# Mutating a minibinder against a flavodoxin-like domain

The target was a flavodoxin-like domain-containing protein from Euryarchaeota.

Target sequence: MKALVIYYSRDGHTRRVAEAISDKLACDKEEIVDTQRRSGPIGFLRSGFQVKRKSMTTLKAIESDLPVYDLVIIGTPVWAGTVSVPVRTFLHEHKELLKEVAFFSTHGGDSTQNEFIEMEAICGKEPVAIMSVTSKEAEGEEYLNSVQQFARGLKSRT

Starting binder: DQTWVRIRLARKGRQLVMYMREVNGNVEPEGIAAVDAPADAAADSPRLSITASASGGRRLSPEEALERLRRVWPRLSPEQRRLILDFVREQ

Structure prediction before any mutation:
Amino acid sequence: MKALVIYYSRDGHTRRVAEAISDKLACDKEEIVDTQRRSGPIGFLRSGFQVKRKSMTTLKAIESDLPVYDLVIIGTPVWAGTVSVPVRTFLHEHKELLKEVAFFSTHGGDSTQNEFIEMEAICGKEPVAIMSVTSKEAEGEEYLNSVQQFARGLKSRT
Amino acid sequence: DQTWVRIRLARKGRQLVMYMREVNGNVEPEGIAAVDAPADAAADSPRLSITASASGGRRLSPEEALERLRRVWPRLSPEQRRLILDFVREQ
């Protein structure tokens, strides 16, 4: 099974989780690069507005050859209770090139979280596994047990 | 160990999808949303259908799915409960 971890990270939490997954599966990884600025007060407001409008953004071209992967593991921070705009854009633009998918997210842990439902709706594929991690867990080491279980579940499919 | 369950209610071109985590017999909601259904026999039917799957690809029976929904119910917000009830009752 050839796998890719592909993710967007604004503040590093999703990146830490993605790196741990890639290490545990010994698989490729790629960060989604959003060309719109997301930092500062204006970036925060733009991100919130775009999520509510289900807007798209412009991404740097994806370097990985998506069709060669049997499994693509897609990671997102949760914005306004759902998938981030960069990951929404990635899924919309590349859904026809994906075989099996799995999803993971990082979030603040205080509201309804619909990211996986929306991600599934965008790409038209039911994920073979999901994992959610709070930002606080990602700041420590607590998420590593969840990553181990997630990775073990993915390996057992093959 | 943590496991997850995905429950789908479907009828008349609509679906409601729920994800929940299951840890040591306890269930916590992950998300609930009504979305457009893909074309399939369950979605096209006027009858309400319930399907569910769990970690490792195991399919749950309708009775197992209803049991999970019953157990998570006290942990749902009023808005989440309303969403489910509206889906079941108004169609």

Every structure and binding outcome described here was predicted by computation, not measured.

## Round 1: Tyr19→Met + Arg21→Thr + Glu30→Thr

These three mutations in the binder's second and third strands were predicted to diminish binding. They removed an aromatic ring and two charges, but neither the start nor the variant could be placed reliably on the target, so no contact explained the result. The starting binder remained the working design.

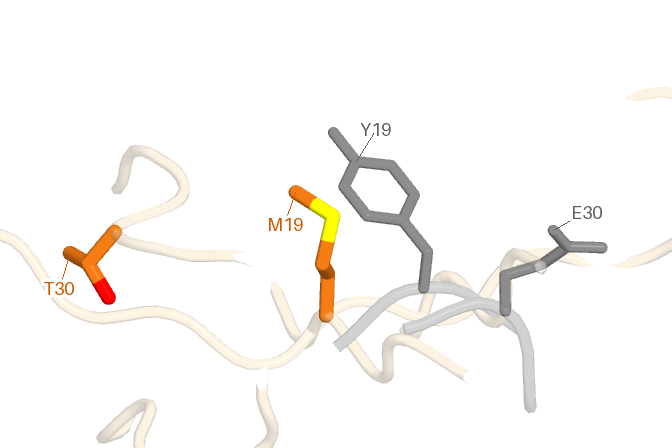
Tyr19→Met and Glu30→Thr, with the old binder overlaid on the new pose; old side chains are gray, new ones orange and target residues blue, though none is near enough to appear here. Each close-up shows one of several predicted models, with close polar atoms joined by dashes; a bond that most other predictions lack is treated as absent in the text.

## Round 2: Arg21→Lys + Gly56→Val + Gln80→Leu

This combination was predicted to boost binding and became the working design. The binder now had a credible placement, with its loop residue Val56 resting against target Gly153 and its Lys21 grazing target Gln113. Leu80, in the binder's second helix, made no consistent contact. Valine may have supplied nonpolar surface that glycine lacked, although its contribution was not isolated.

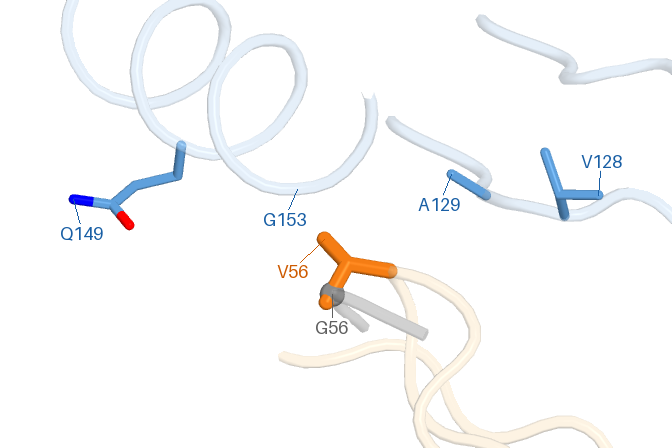
Gly56→Val near target Val128, Ala129, Gln149 and Gly153, with the old binder overlaid on the new pose.

## Round 3: Gly31→Leu

Gly31→Leu was predicted to destabilize the complex severely and was dropped. In the binder's third strand, Gly31 had made glancing contact with target Gln113, Asn114 and Ile117; with leucine, the binder had no reliable placement. There was probably too little room for a bulky side chain, or the strand needed glycine's backbone freedom.

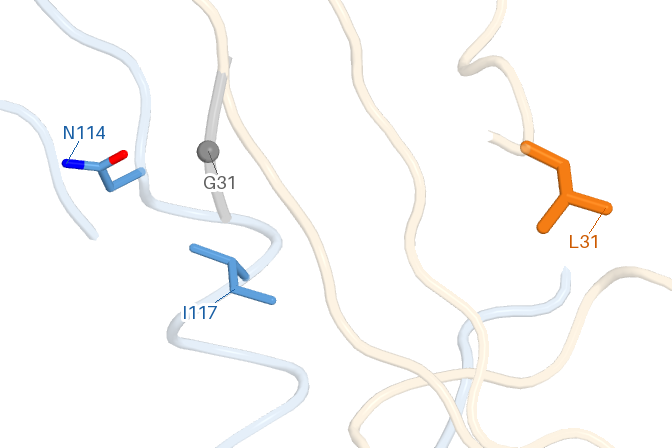
Gly31→Leu beside target Asn114 and Ile117, with the variant overlaid on the earlier pose.

## Round 4: Arg6→Asn + Glu30→Met + Ile32→Leu

Together, these mutations were predicted to diminish binding greatly, and the working design stood. Binder Arg6, in the first strand, had formed salt bridges with target Glu120 and Glu126, whereas binder Glu30 and Ile32 had only brushed the target. The variant's position was uncertain. Losing the positive charge was a plausible cause, but the three effects could not be separated.

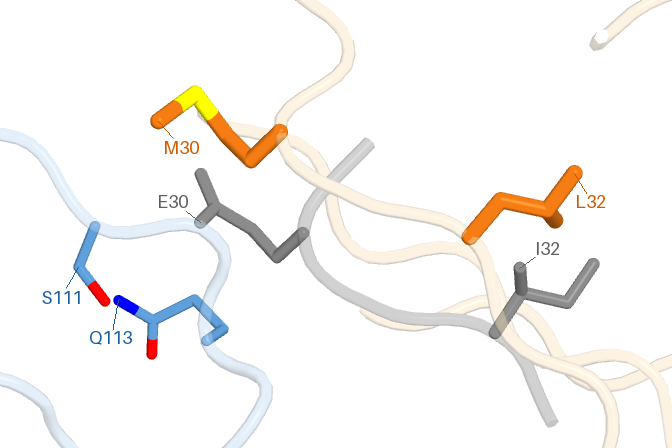
Glu30→Met and Ile32→Leu with target Ser111 and Gln113.

## Round 5: Glu30→Met

On its own, Glu30→Met was predicted to stabilize the complex, and it was kept. The glutamate had skimmed target Thr112, Gln113 and Asn114. Methionine lay against target Ile130, and its backbone hydrogen-bonded to that of target Gln113. A flexible, nonpolar side chain presumably suited the isoleucine better than a carboxylate did.

The whole binder also shifted. Its Gln2 gained a backbone hydrogen bond to target Gln149, its Trp4 moved from target Phe116 and Ser132 to Val128 and Ala129, and its Ser55 lost a backbone hydrogen bond with target Ile130. The previous round had thus concealed a mutation that was favorable alone.

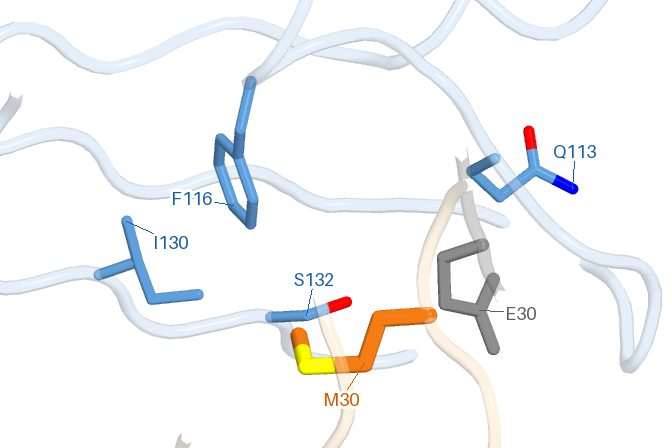
Glu30→Met among target Gln113, Phe116, Ile130 and Ser132.

## Round 6: Arg6→Leu

Replacing binder Arg6 with leucine was predicted to diminish binding sharply, so arginine stayed. It had lain along target Glu126 and paired with both that residue and Glu120. Leucine could form neither salt bridge, and the variant found no dependable position. This single mutation suggested that the target's acidic patch needed a positive partner.

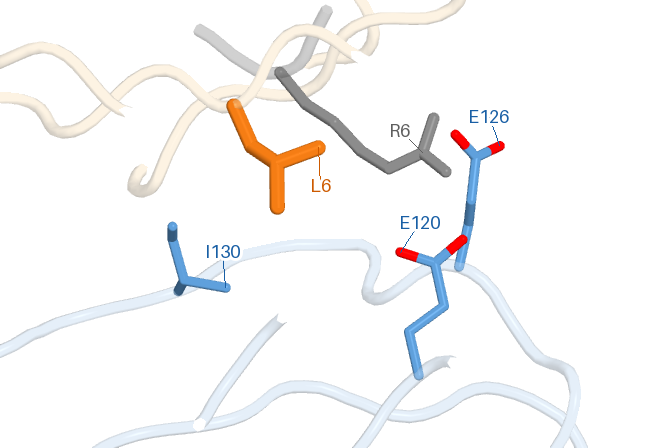
Arg6→Leu with target Glu120, Glu126 and Ile130.

## Round 7: Tyr19→Met

Tyr19→Met was predicted to destabilize the complex greatly and was discarded. From the binder's second strand, tyrosine had nestled against target Phe116, Ile117 and Ile130 while hydrogen-bonding to Glu120. With methionine, no trustworthy arrangement emerged. Hydrophobicity alone was apparently insufficient here: methionine offered neither the broad ring nor the hydroxyl.

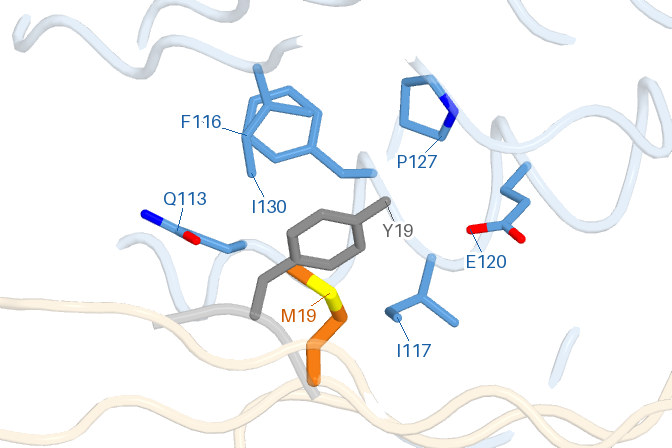
Tyr19→Met with target residues including Phe116, Ile117, Glu120 and Ile130.

## Round 8: Arg6→Lys + Tyr19→Phe + Leu80→Asp

This trio was predicted to diminish binding substantially and was not adopted. The binder could no longer be positioned with confidence, although two of the changes were conservative. Lysine kept the charge but lacked the forked guanidinium group of the arginine that had bridged target Glu120 and Glu126. Phenylalanine kept the ring but lacked the hydroxyl for target Glu120. Aspartate added a charge where binder Leu80 had grazed target Thr112. Any of these could have contributed.

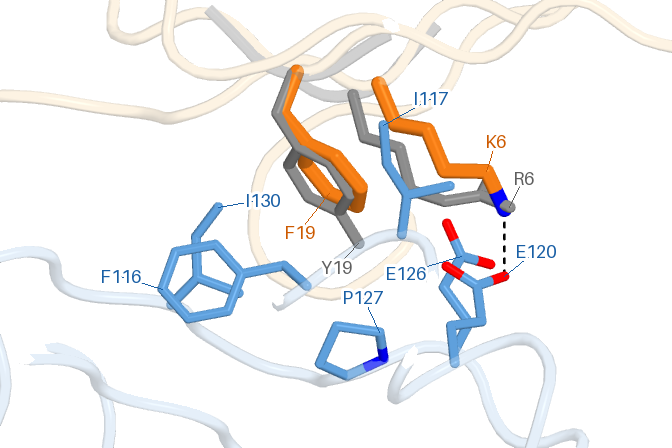
Tyr19→Phe and Arg6→Lys with target Phe116, Ile117, Glu120, Glu126, Pro127 and Ile130.

## Round 9: Gln2→Arg + Met30→Tyr + Ile32→Arg

These mutations were predicted to destabilize the complex, leaving the working design unchanged. Binder Arg2 traded the backbone hydrogen bond to target Gln149 for a salt bridge with Glu137 and a bond to the Ser132 backbone. Binder Tyr30 replaced methionine's contacts by pressing against target Gln113, Glu115, Phe116 and Ser132, with hydrogen bonds to Glu115 and Ser132. Binder residue 32 kept its backbone hydrogen bond to target Asn114.

Elsewhere, binder Trp4 left target Val128 and Ala129 for Ser132, and binder Ala33 lost touch with target Ile117. The new polar contacts may not have repaid the lost nonpolar packing and the cost of shedding water.

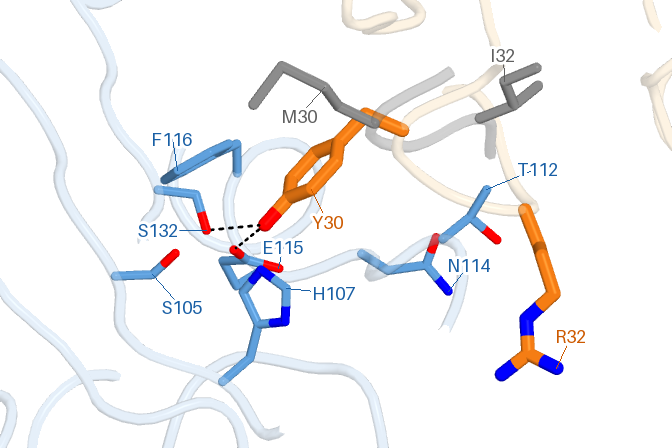
Met30→Tyr and Ile32→Arg with target residues including Asn114, Glu115, Phe116 and Ser132.

## Round 10: Ala33→Val + Ser53→Gly + Leu80→Phe

Binding was predicted to diminish steeply with this set, which was rejected. Binder Ala33 had sat against target Ile117, binder Ser53 had hydrogen-bonded to target Glu126, and binder Leu80 had lightly touched target Thr112. The variant lacked a reliable placement. Valine might have crowded the isoleucine, while glycine removed a hydroxyl and might have loosened the fourth strand.

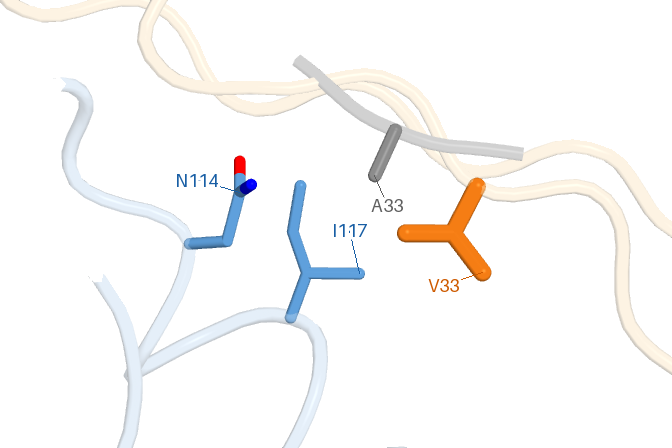
Ala33→Val beside target Asn114 and Ile117.

## Round 11: Met30→Tyr + Gly31→Val + Ile32→Val

Changing these consecutive third-strand residues was predicted to destabilize the complex severely, and none of the changes was kept. Binder Met30 and Ile32 had made backbone hydrogen bonds with target Gln113 and Asn114, respectively; afterward, the binder's position was unresolved. As in round 3, a larger residue at position 31 may have fitted poorly, though here its neighbors changed too.

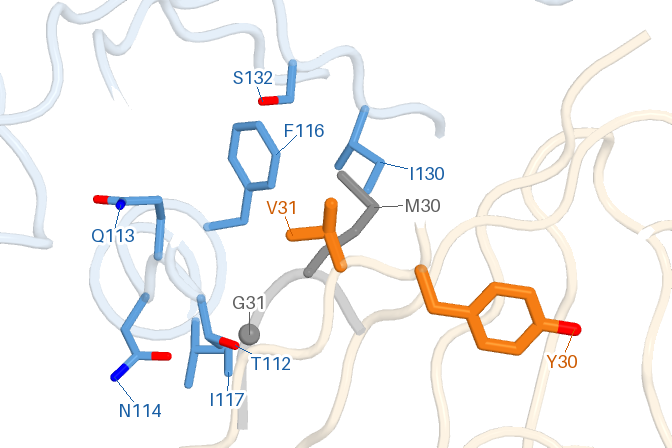
Met30→Tyr and Gly31→Val near target Gln113, Asn114, Phe116 and Ile117, with the variant overlaid on the earlier pose.

## Round 12: Asp44→Ala + Ser53→Lys + Arg59→Leu

This set was predicted to boost binding, and all three mutations entered the working design. In the binder's fourth strand, Lys53 turned serine's hydrogen bond with target Glu126 into a salt bridge. Binder loop positions 44 and 59 had no persistent target contact before or after. Better charge pairing at the acidic patch was the likeliest explanation, but lysine was not tested alone.

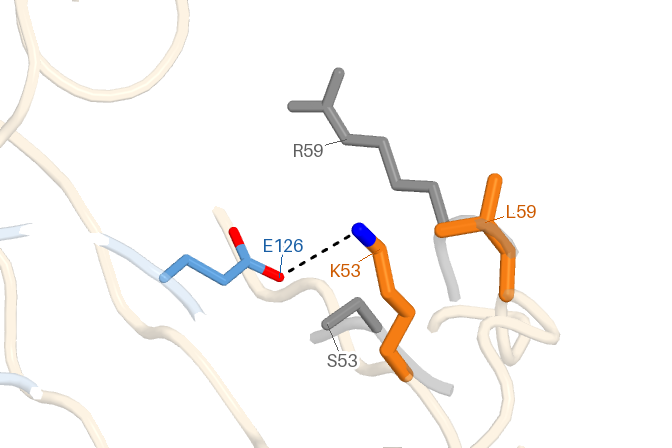
Ser53→Lys and Arg59→Leu, shown with target Glu126.

## Round 13: Met30→Leu

Met30→Leu was predicted to diminish binding, so methionine was retained. In the current working design it leaned on target Gln113, as did its replacement, and binder Val35 even gained contact with target Ile117 in the variant. The contacts therefore did not explain the decline.

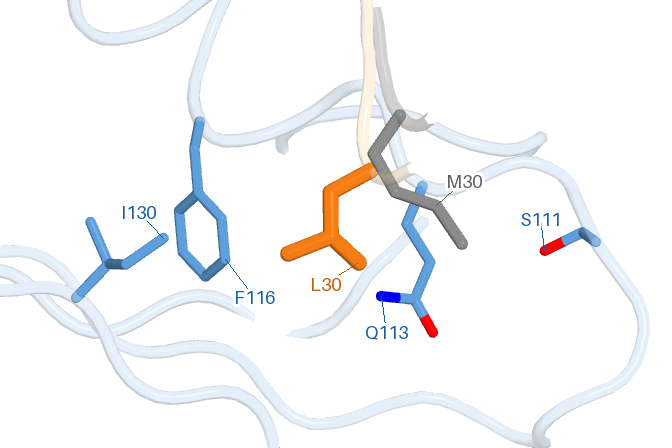
Met30→Leu with target Ser111, Gln113, Phe116 and Ile130.

## Round 14: Thr3→Val

Thr3→Val, in the binder's first strand, was predicted to stabilize the complex and was carried forward. Neither residue touched the target consistently, so the effect was presumably indirect. Swapping a hydroxyl for a methyl group may have steadied the strand carrying Trp4 and Arg6.

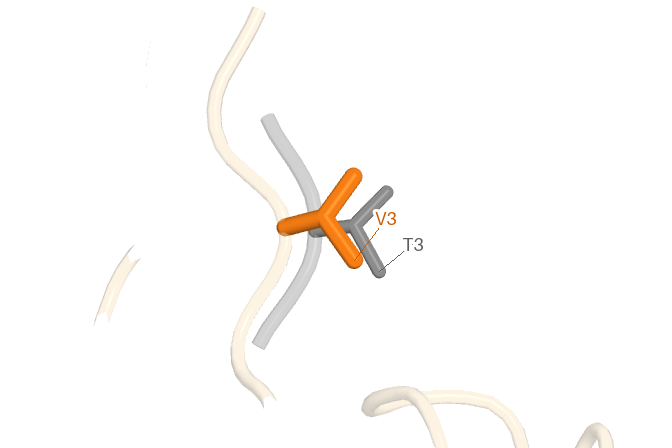
Thr3→Val, with no target residue near enough to be drawn.

## Round 15: Tyr19→Phe + Val23→His + Ile32→Leu

These substitutions were predicted to diminish binding greatly and were set aside. Binder Phe19 still met target Phe116, Ile117 and Ile130, but the hydrogen bond to Glu120 was gone. Binder position 23 remained without a lasting contact, and Leu32 made a backbone hydrogen bond to target Asn114, where isoleucine had brushed target Ile117.

The binder shifted, moving its Trp4 from target Gln113, Phe116 and Ser132 to Val128 and Ala129, while its Met30 gained a backbone bond with target Gln113. The new backbone bonds apparently could not offset the losses, which included the tyrosine hydroxyl.

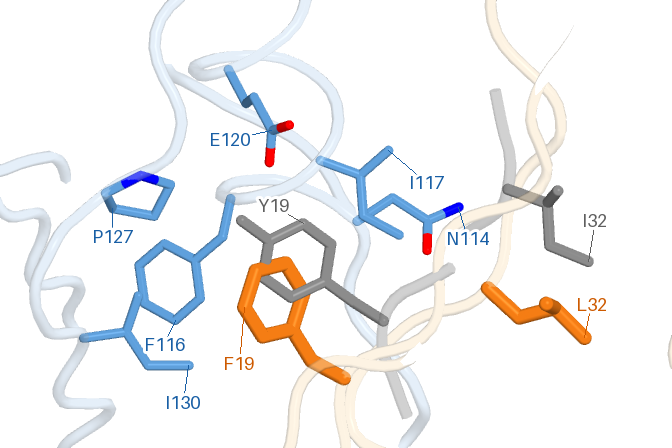
Tyr19→Phe and Ile32→Leu with target residues including Asn114, Phe116, Ile117 and Glu120.

## Round 16: Tyr19→Phe + Arg47→Lys + Ser55→Asn

This combination was predicted to destabilize the complex strongly and was not kept. Binder Phe19 preserved the ring's contacts and added target Pro127, but again lost the bond to Glu120. Binder Ser55 had by now regained its backbone hydrogen bond with target Ile130, whereas asparagine merely skimmed target Val128 and Ala129. Binder loop position 47 made no stable contact either way.

As the binder moved, its Trp4 left target Phe116 and its Lys21 lost a hydrogen bond to target Gln113. Every Phe19 variant had fared much worse, which implicated the hydroxyl, although each carried other mutations.

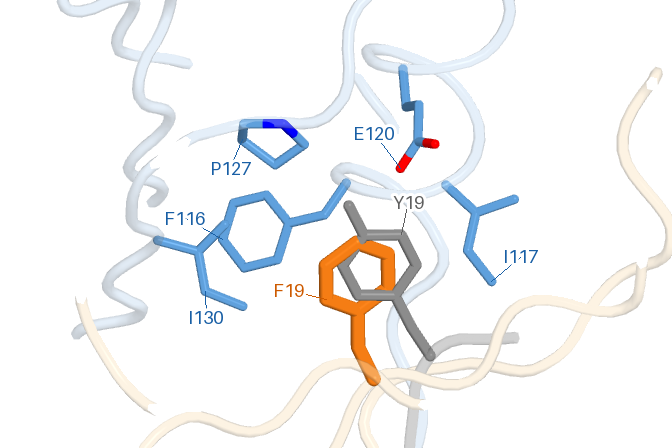
Tyr19→Phe with target Phe116, Ile117, Glu120, Pro127 and Ile130.

## The final design

The best design was the one reached in round 14, predicted to bind far better than the start through a confidently modelled interface. It carried Thr3→Val + Arg21→Lys + Glu30→Met + Asp44→Ala + Ser53→Lys + Gly56→Val + Arg59→Leu + Gln80→Leu.

Final sequence: DQVWVRIRLARKGRQLVMYMKEVNGNVEPMGIAAVDAPADAAAASPRLSITAKASVGRLLSPEEALERLRRVWPRLSPELRRLILDFVREQ

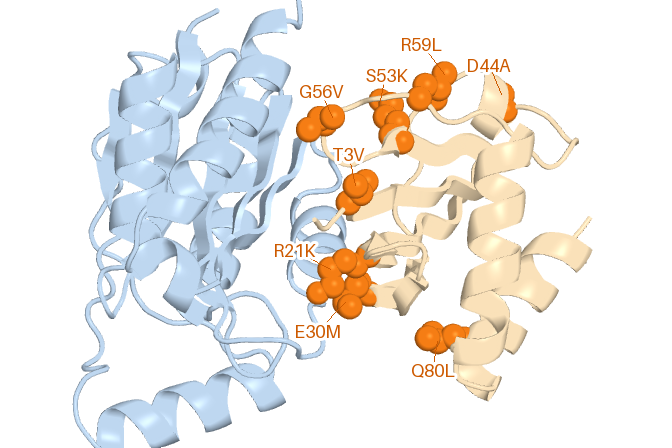
The final complex, with the target pale blue, the binder pale orange and side chains that differ from the start as orange spheres.

## What this target wanted from a binder

The predictions favored a sheet presenting aromatic and small nonpolar side chains to target Phe116, Ile117 and Ile130. Binder Tyr19 touched all three and hydrogen-bonded to target Glu120, while binder Trp4 covered target Gln113, Phe116, Ile130 and Ser132. Binder Val17 and Ala33 met target Ile117, and binder Val35 reached target Ala121.

Beside that patch, the predictions favored positive charge: arginine at binder position 6 for target Glu120 and Glu126, and probably lysine at 53 for Glu126. Binder Lys21 and Met30 engaged target Gln113, and binder Ser55 paired its backbone with that of target Ile130. Valine was preferred to threonine at binder position 3 despite having no consistent contact.

The models argued against replacing binder Arg6 or Tyr19, enlarging Gly31, or putting glutamate or leucine at position 30. Even lysine at 6 and phenylalanine at 19 looked risky, as did changes to Ala33 and Ser55, though that evidence came only from combined mutations.